# Mutating a minibinder against an Aeromicrobium DUF937 protein

A lysine projects from a helix of the target, a DUF937 domain-containing protein from Aeromicrobium, placing a positive charge beside a surface rich in methionine, leucine and isoleucine. A 64-residue minibinder is modelled across this site, making contact mainly through its second and third helices.

Target sequence: MALADDILADIDSNTLNDIAQQVGVEPDKLQGIIRDSLPALLGGMEKNVQSGEGAASLANALGQHADANPLGDMGSLINGVLGSGILEKVLGGAAPDVSEAIGNKAGASGVDVEKVLKIVAPIVMAYLAKRLTSGGKADPDVVQKEVQNASTEAKAQSPDLGSILGSILGSR

Starting binder sequence: MTAEEEMKELTEKYSEKSSYIKPYYIMADFFYGKLKKGGNEEKAEKEMREFVEELKEFIKELLQ

Predicted complex (target, then binder):
């Protein structure tokens, strides 16, 4: 099953329309922008869990929330207030360059792609929590590998961006 | 009260108001724990405080 389809299925149509209105884009184009944000966000998460500290911390965070039933109705998303600090940590300050690359691909001049990234970053975490806690306990090595697998899947779904995002994130 | 304790209390109190709050907390807790495990406890507290303030603003808008 395509990774992007799983994440987009967790966003109801009212929430998608609210996001589209806030960032100034048609809902169909927004879905493409969200798909293209995933290799960047998951690549940033992959980089963050390369260290033993990162892998252990993510496993601990997921384990503390293992009983959470993650995404419910998200239709009350509010004006991009959440996510600024998270986006900075995930992308290591590369958010403007990532936003530009995604906007250029989408032909979406004037769309606030950085705001899309801010909104989607916690949604990616909810997806990872759902994926990684469905069997219960999370082990740091399993978590690290699963984030790497998710990043690889996302890059495969947006091959035009993979090289550019690799350069921006400094993964070489 | 530490920023981490305050984040936990806000999440427990308000998570049923928006399904976005729990994912947000998981990410905040991840970055907080990463810094603490790396020996950067002062920075971890500062960054969690920033997450707490961002969540408080979100909650204020939820309750309007």
């Amino acid at each position: 099953m395509a990774l992007a389809d799983d994440i987009l299925a967790d966003i109801d149509s009212n929430t998608l329309n609210d996001i589209a209105q806030q960032v100034g884009v048609e809902p169909d184009k927004l879905q493409g922008i969200i798909r293209d944000s995933l290799p960047a966000l998951l690549g940033g998460m992959e980089k963050n869990v390369q260290s033993g500290e990162g892998a252990a911390s993510l496993a601990n965070a997921l384990g503390q929330h293992a009983d959470a039933n993650p995404l419910g109705d998200m239709g009350s998303l509010i004006n991009g207030v959440l996510g600024s600090g998270i986006l900075e940590k995930v992308l290591g300050g590369a958010a403007p360059d990532v936003s530009e690359a995604i906007g250029n691909k989408a032909g979406a001049s004037g769309v606030d792609v950085e705001k899309v990234l801010k909104i989607v970053a916690p949604i990616v975490m909810a997806y990872l929590a759902k994926r990684l806690t469905s069997g219960g306990k999370a082990d740091p090595d399993v978590v690290q590998k699963e984030v790497q697998n998710a990043s690889t899947e996302a890059k495969a779904q947006s091959p035009d961006l993979g090289s550019i995002l690799g350069s921006i994130l400094g993964s070489r | 009260m530490t920023a981490e304790e305050e984040m936990k209390e806000l999440t427990e109190k308000y998570s049923e108001k928006s399904s976005y709050i729990k994912p947000y907390y998981i990410m905040a807790d991840f970055f907080y724990g990463k810094l603490k495990k790396g020996g950067n406890e002062e920075k971890a507290e500062k960054e969690m405080r920033e997450f707490v303030e961002e969540l408080k603003e979100f909650i204020k808008e939820l309750l309007q």

Every structure and effect described here is a model's prediction, untested by experiment. Each trial mutates the incumbent, the best binder so far.

## Trial 1: arginine in place of Lys34, glutamate in place of Lys37

On the binder's second helix, Lys34 hydrogen-bonds to target Asn48 and Ser57, while Lys37 lies against Glu53, Ala56 and Ser57. Together, the mutations are expected to reduce affinity, and both are dropped. Arg34 preserves the hydrogen bonds, but Glu37 touches only target Glu53. Repulsion between these carboxylates is a plausible cause, though neither mutation is tested alone.

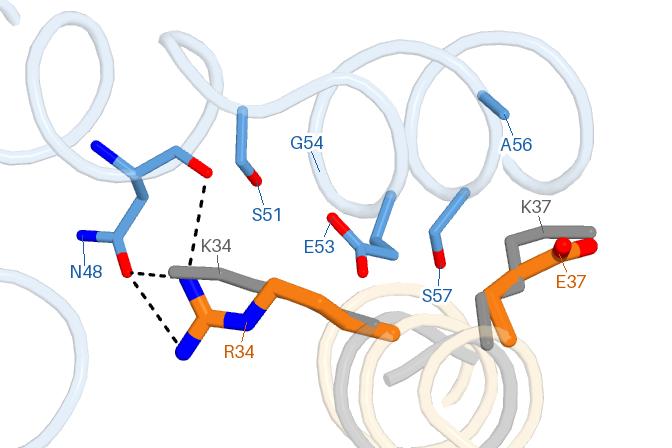
Arginine in place of Lys34 and glutamate in place of Lys37, with old side chains gray, new ones orange, and target residues including Asn48, Glu53 and Ser57 blue. Each close-up shows one of several predicted models, with close polar atoms joined by dashes; only those that persist from model to model count as bonds in the text.

## Trial 2: arginine in place of Phe30

Phe30, midway along the second helix, nestles among target Met45, Asn48, Val49, Gly54, Ser57 and Leu58. The predicted effect is strongly negative, so phenylalanine stays. The variant cannot be placed reliably on the target. This largely nonpolar pocket probably offers little to repay the cost of burying a charge.

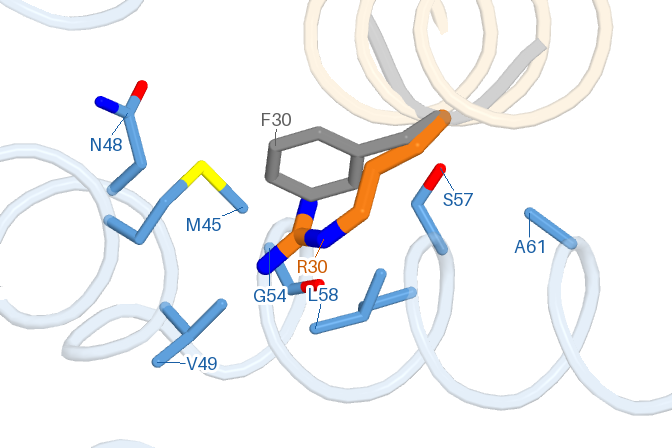
Arginine in place of Phe30, overlaid on the incumbent's pose near target Met45, Val49 and Leu58.

## Trial 3: isoleucine in place of Tyr24

Tyr24, also on the second helix, rests on target Leu82 and Ile86. The mutation is predicted to be beneficial and enters the incumbent. Ile24 keeps both partners and adds target Pro122, suggesting a good fit for a branched hydrocarbon. Elsewhere, binder Glu50 gains a salt bridge to target Lys89 while binder Ser19 and Glu54 lose contacts, so the cause may not be local.

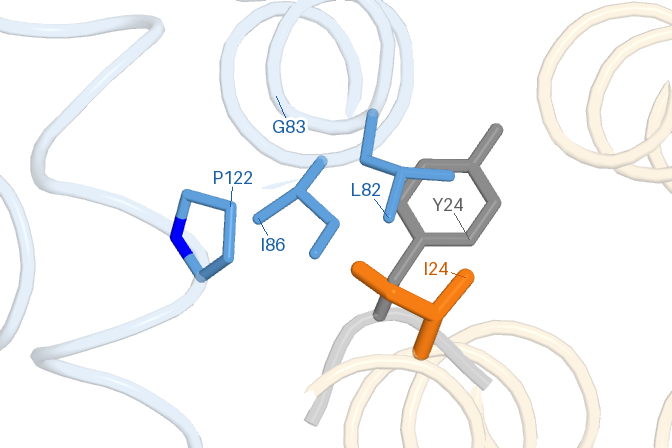
Isoleucine in place of Tyr24, beside target Leu82, Ile86 and Pro122.

## Trial 4: phenylalanine in place of Tyr20, arginine in place of Lys37

Tyr20, at the start of the second helix, touches target Gly72, Asp73, Met74 and Leu77. Lys37 meets target Glu53, Ala56 and Ser57. The pair is expected to enhance affinity and is carried forward. Arg37 keeps the same partners, while Phe20 leaves target Asp73 and reaches Ile123 and Ala126. Shedding the hydroxyl may suit these nonpolar surroundings, but either mutation could be responsible.

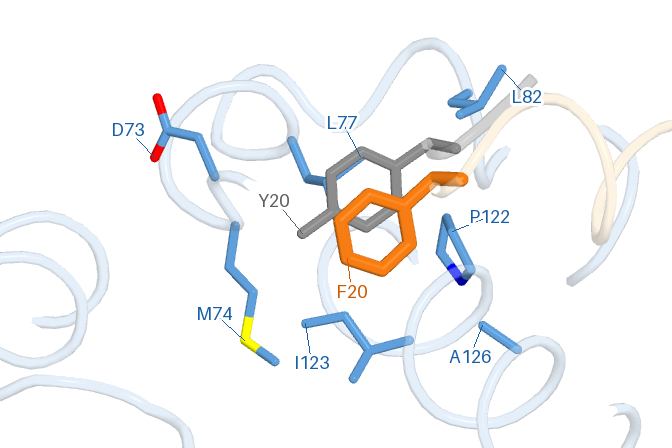
Phenylalanine in place of Tyr20, among target Met74, Leu77, Ile123 and Ala126.

## Trial 5: tyrosine in place of Ile24

Ile24 contacts target Leu82, Ile86 and Pro122. Restoring the original tyrosine is computed to be favorable, giving a new incumbent. The ring touches only Leu82 and Ile86, so the contacts do not explain the gain. Since trial 3 favors the opposite swap, the preference may depend on context, perhaps on binder Phe20 now sitting one turn away.

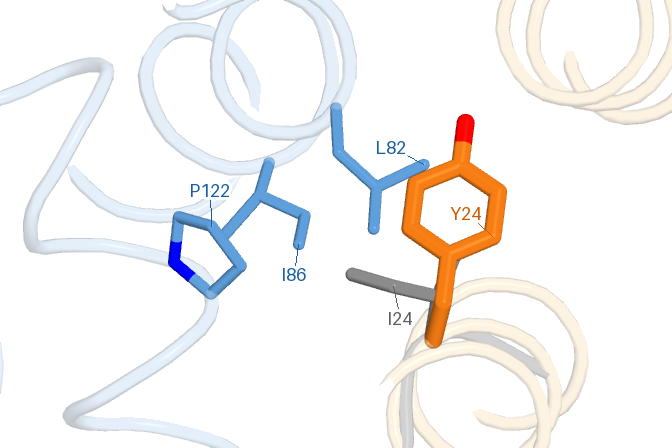
Tyrosine in place of Ile24, beside target Leu82, Ile86 and Pro122.

## Trial 6: leucine in place of Ile26, aspartate in place of Glu47

Ile26 on the second helix touches target Ala61 and His65, and Glu47 on the third lies against target Lys89. The mutations are expected to help, and both are kept. Leu26 extends its reach to target Leu62 and Ala129, Asp47 forms a salt bridge with Lys89, and binder Lys22 and Pro23 settle against the target loop at Ala68. Leucine branches farther from the backbone and may fit better, although this trial cannot apportion the credit.

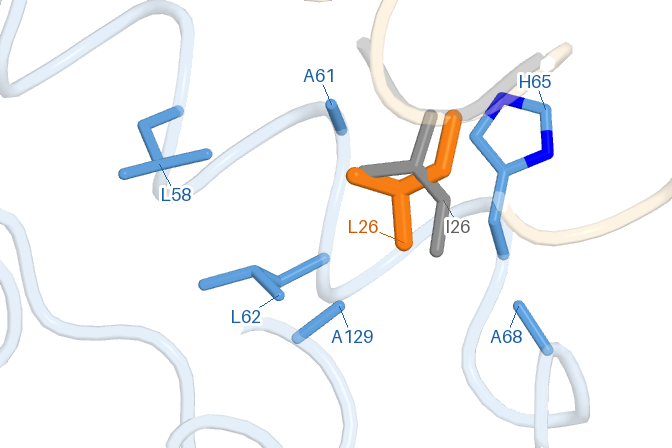
Leucine in place of Ile26, near target Ala61, Leu62, His65 and Ala129.

## Trial 7: isoleucine in place of Asp47

Asp47 pairs with the charge of target Lys89. Replacing it is predicted to be neutral, and the incumbent stands. Ile47 still leans on the lysine but cannot form a salt bridge. That bridge therefore seems to add little, as is common when water competes for the charges.

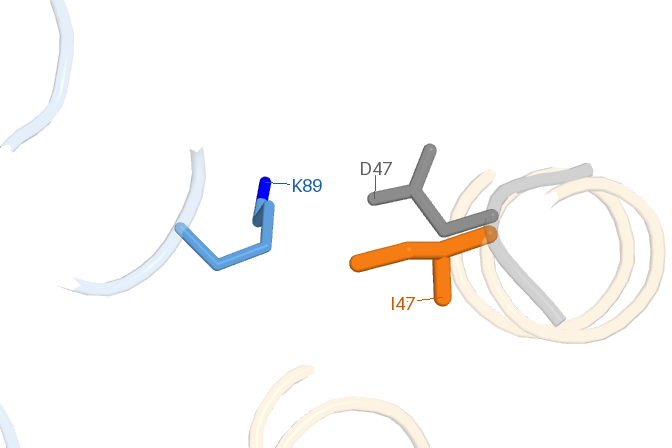
Isoleucine in place of Asp47, next to target Lys89.

## Trial 8: isoleucine in place of Leu26, alanine in place of Glu61

Leu26 sits among target Ala61, Leu62, His65 and Ala129. Binder Glu61, late in the third helix, only grazes target Asn79 and Val81. The predicted effect is negative, and neither mutation is kept. Ile26 retains just His65, the new alanine finds no lasting partner, and binder Lys22 and Pro23 lose their packing against the target loop. This largely undoes the packing gained in trial 6, pointing to position 26 without excluding a cost from the alanine.

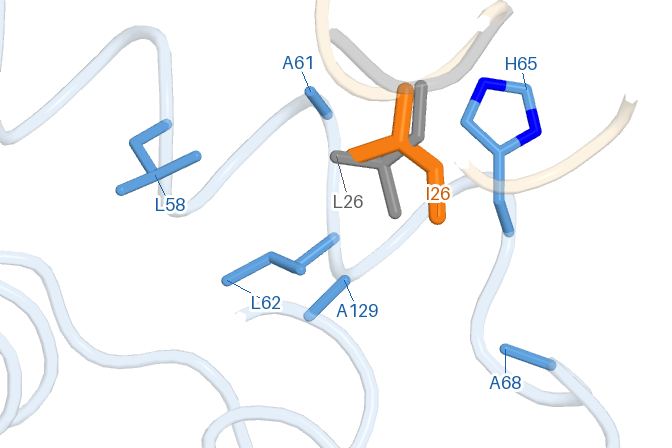
Isoleucine in place of Leu26, near target Ala61, Leu62, His65 and Ala129.

## Trial 9: glutamine in place of Leu26

Leu26 now changes alone, in its niche between target Ala61, Leu62, His65 and Ala129. Glutamine is expected to hurt, so leucine remains. Gln26 hydrogen-bonds to the target backbone at Ala61 and Gln64 and touches Met125. These bonds apparently fail to compensate for lost hydrophobic packing and for stripping water from the amide.

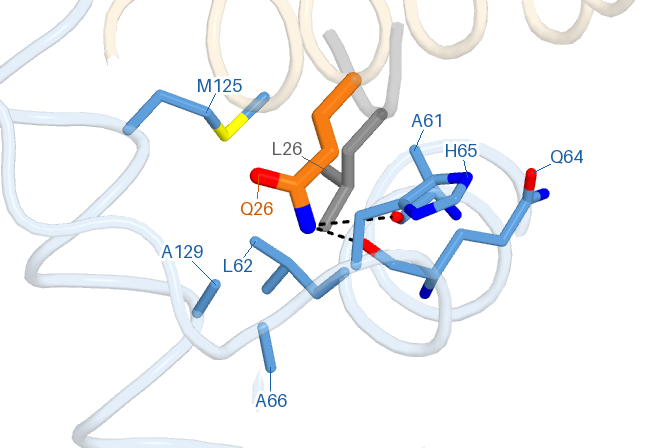
Glutamine in place of Leu26, with target Ala61, Gln64 and Met125.

## Trial 10: glutamate in place of Asp47

This reversion lengthens the side chain that forms a salt bridge with target Lys89. Predicted affinity is essentially unchanged, and Asp47 stays. Glu47 touches the lysine without the bridge. Because undoing this half of trial 6 costs so little, that earlier gain most likely belongs to Leu26.

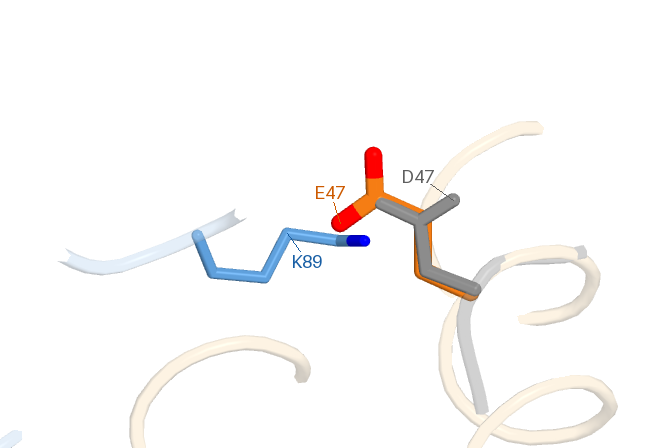
Glutamate in place of Asp47, next to target Lys89.

## Trial 11: lysine in place of Leu26, alanine in place of Phe51

Leu26 contacts target Ala61, Leu62, His65 and Ala129, while Phe51 on the third helix covers target Gly85. The combination is computed to be highly unfavorable and is discarded. Lys26 hydrogen-bonds to the target backbone at Leu62 and Gln64 and lies along Met125 and Ala129. Ala51 makes no persistent contact. A charge in a nonpolar niche and the loss of a ring over glycine could both contribute.

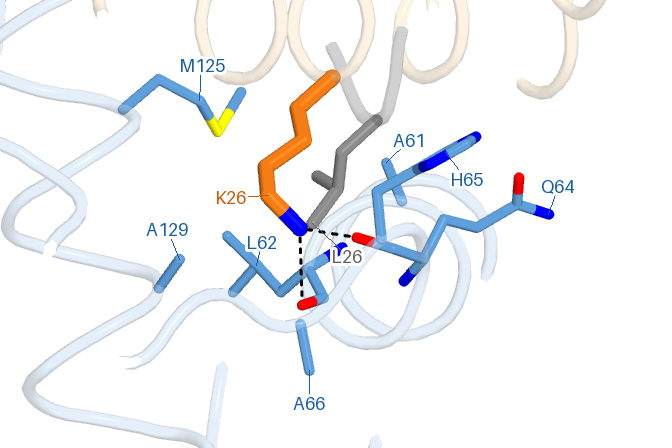
Lysine in place of Leu26, with target Leu62, Gln64, Met125 and Ala129.

## Trial 12: arginine in place of Glu57

Glu57, on the third helix, rests against target Val81. Reversing its charge is expected neither to help nor to hurt, leaving the incumbent as it is. Arg57 merely brushes the valine, which suggests a peripheral position where charge matters little.

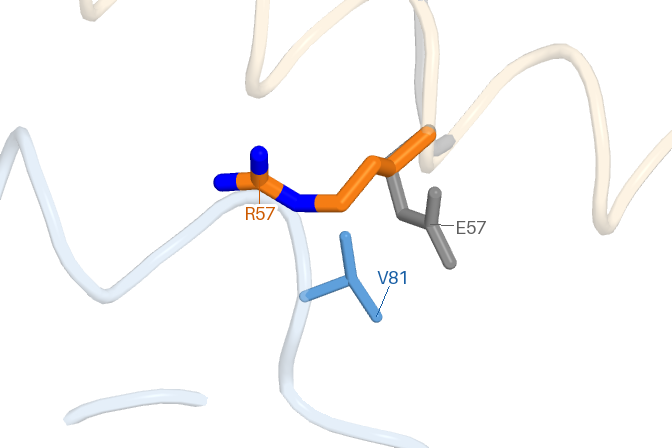
Arginine in place of Glu57, beside target Val81.

## Trial 13: glycine in place of Phe20, threonine in place of Lys22

In the incumbent, Phe20 is surrounded by target Pro70, Met74, Leu77, Ile123 and Ala126. Lys22 touches target Ala68 and forms a salt bridge with Asp67. These mutations are expected to reduce affinity sharply and are not adopted. No dependable bound structure emerges. Emptying the ring's pocket is a likely cause, though glycine's flexibility and the loss of the lysine's charge may also matter.

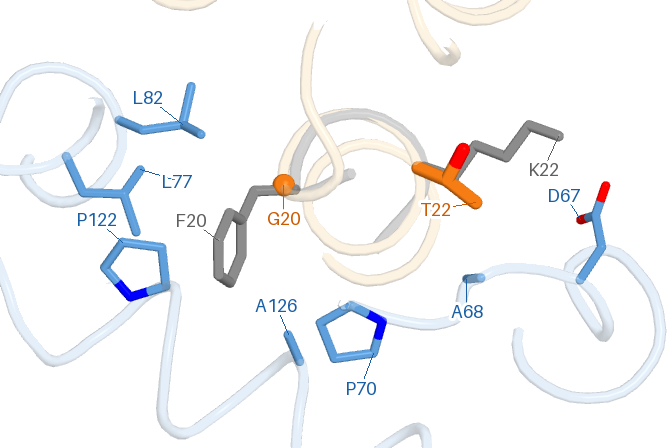
Glycine in place of Phe20 and threonine in place of Lys22, overlaid on the incumbent's pose near target Asp67, Pro70 and Leu77.

## Trial 14: asparagine in place of Phe58

Phe58 reaches from the third helix to target Ser76, Leu77 and Leu82. The mutation is predicted to be severely deleterious, and the incumbent holds. Asn58 keeps only Leu82, and binder Phe20 shifts away from target Pro70 and Ala126. A small polar amide probably cannot cover the leucines as the ring does.

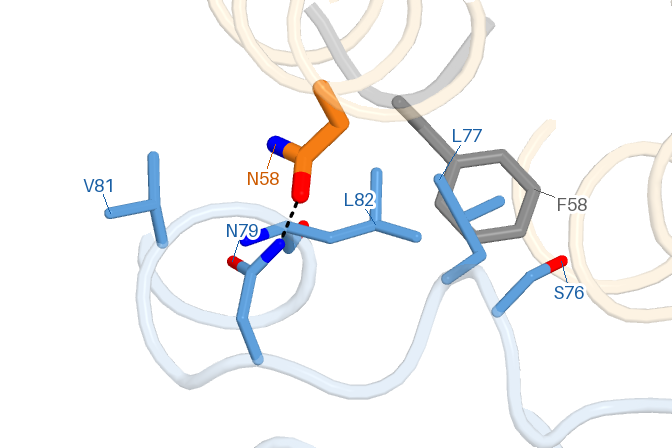
Asparagine in place of Phe58, near target Ser76, Leu77 and Leu82.

## Trial 15: tryptophan in place of Ser19

Ser19, in the loop before the second helix, touches target Pro70 and hydrogen-bonds to the backbone of Leu71 and Gly72. Tryptophan is expected to hurt greatly, so serine is retained. Trp19 bonds instead to the backbone of target Met74 and lies against Pro70, Met74, Leu77 and Ile123. Binder Phe20 loses Pro70, Met74 and Ile123, so the indole appears to displace its neighbor from a pocket that is already well filled.

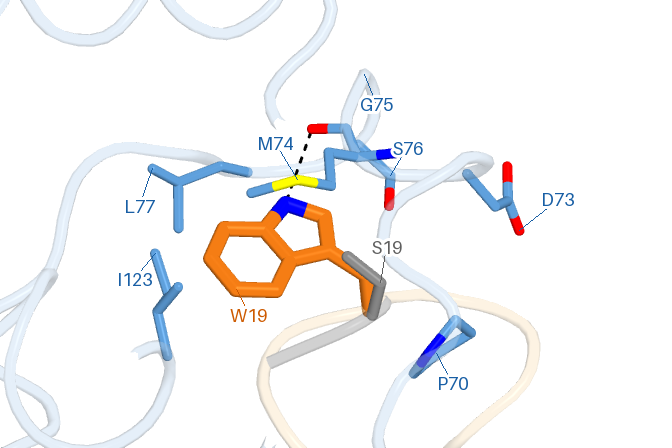
Tryptophan in place of Ser19, with the old binder overlaid on the new pose near target Pro70, Met74, Leu77 and Ile123.

## Trial 16: tyrosine in place of Phe31

Phe31, on the second helix, meets target Lys89 and Val90. The predicted effect is negligible, and the mutation is set aside. Tyr31 leaves Val90 and hydrogen-bonds to target Asn48, while binder Lys34 loses its bond to that side chain. One interaction seems simply to replace another.

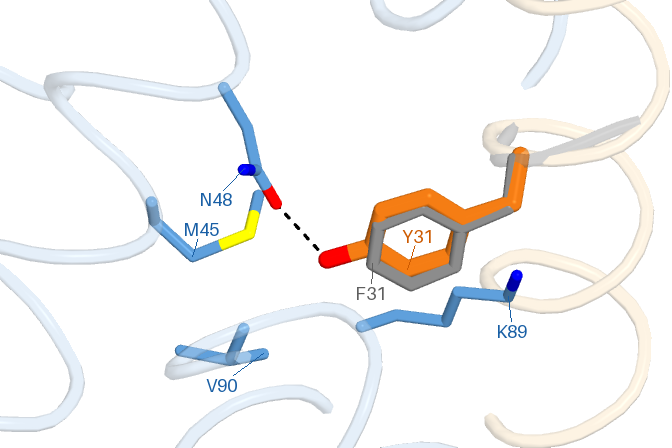
Tyrosine in place of Phe31, among target Asn48, Lys89 and Val90.

## Trial 17: proline in place of Lys22, phenylalanine in place of Tyr24

Lys22 pairs with target Asp67 and touches Ala68, while Tyr24 rests on target Leu82 and Ile86. The pair is computed to be neutral and is not carried forward. Pro22 keeps only Ala68, and Phe24 retains the tyrosine's partners. Unless opposing effects cancel, the salt bridge and the hydroxyl both look dispensable. Proline may be tolerated because it falls in the helix's first turn.

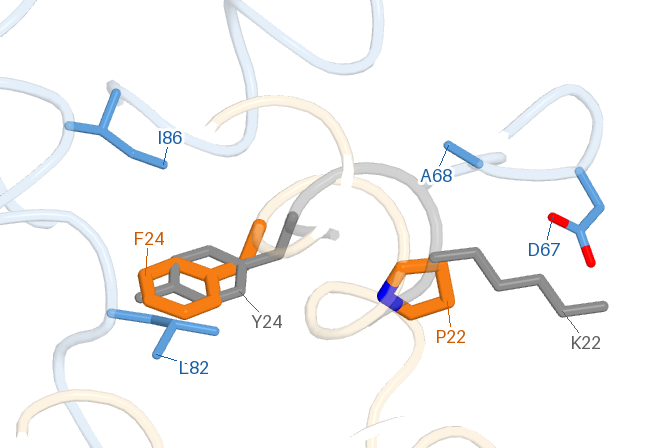
Proline in place of Lys22 and phenylalanine in place of Tyr24, with target Asp67, Ala68, Leu82 and Ile86.

## The final design and what the target favors

The best design is the incumbent from trial 6, predicted to bind far better than the start. It carries phenylalanine in place of Tyr20, leucine in place of Ile26, arginine in place of Lys37 and aspartate in place of Glu47, and its interface is modelled with confidence.

Final binder sequence: MTAEEEMKELTEKYSEKSSFIKPYYLMADFFYGKLKRGGNEEKAEKDMREFVEELKEFIKELLQ

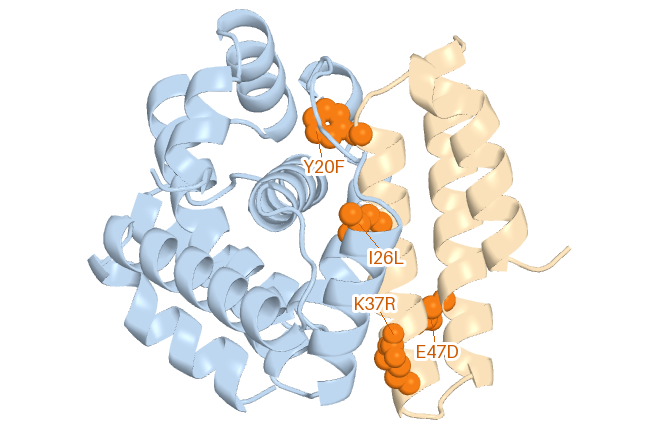
The final complex, with the target pale blue, the binder pale orange, and side chains that differ from the start as orange spheres.

The predictions favor a binder built on well-fitted hydrophobic side chains. Aromatic rings suit position 30 against target Met45, Val49 and Leu58, position 58 over target Leu77 and Leu82, and probably position 20 between target Met74 and Ile123. At position 26, leucine fares best of the residues tried, reaching target Leu62 and Ala129. Position 19 appears to need a small residue that can bond to the target loop without crowding Phe20. Binder Phe51 and a positive charge at position 37 look worth keeping, though that evidence comes from paired mutations.

The predictions allow more freedom at binder positions 22, 47 and 57, and salt bridges to target Lys89 and Asp67 seem to contribute little. Position 31 accepts phenylalanine or tyrosine, and position 24 takes a bulky, mostly nonpolar residue whose best identity varies with context. The changes to avoid are putting polar or charged groups at the hydrophobic anchors, shrinking the aromatic rings, adding bulk at position 19 and, probably, placing an acid opposite target Glu53.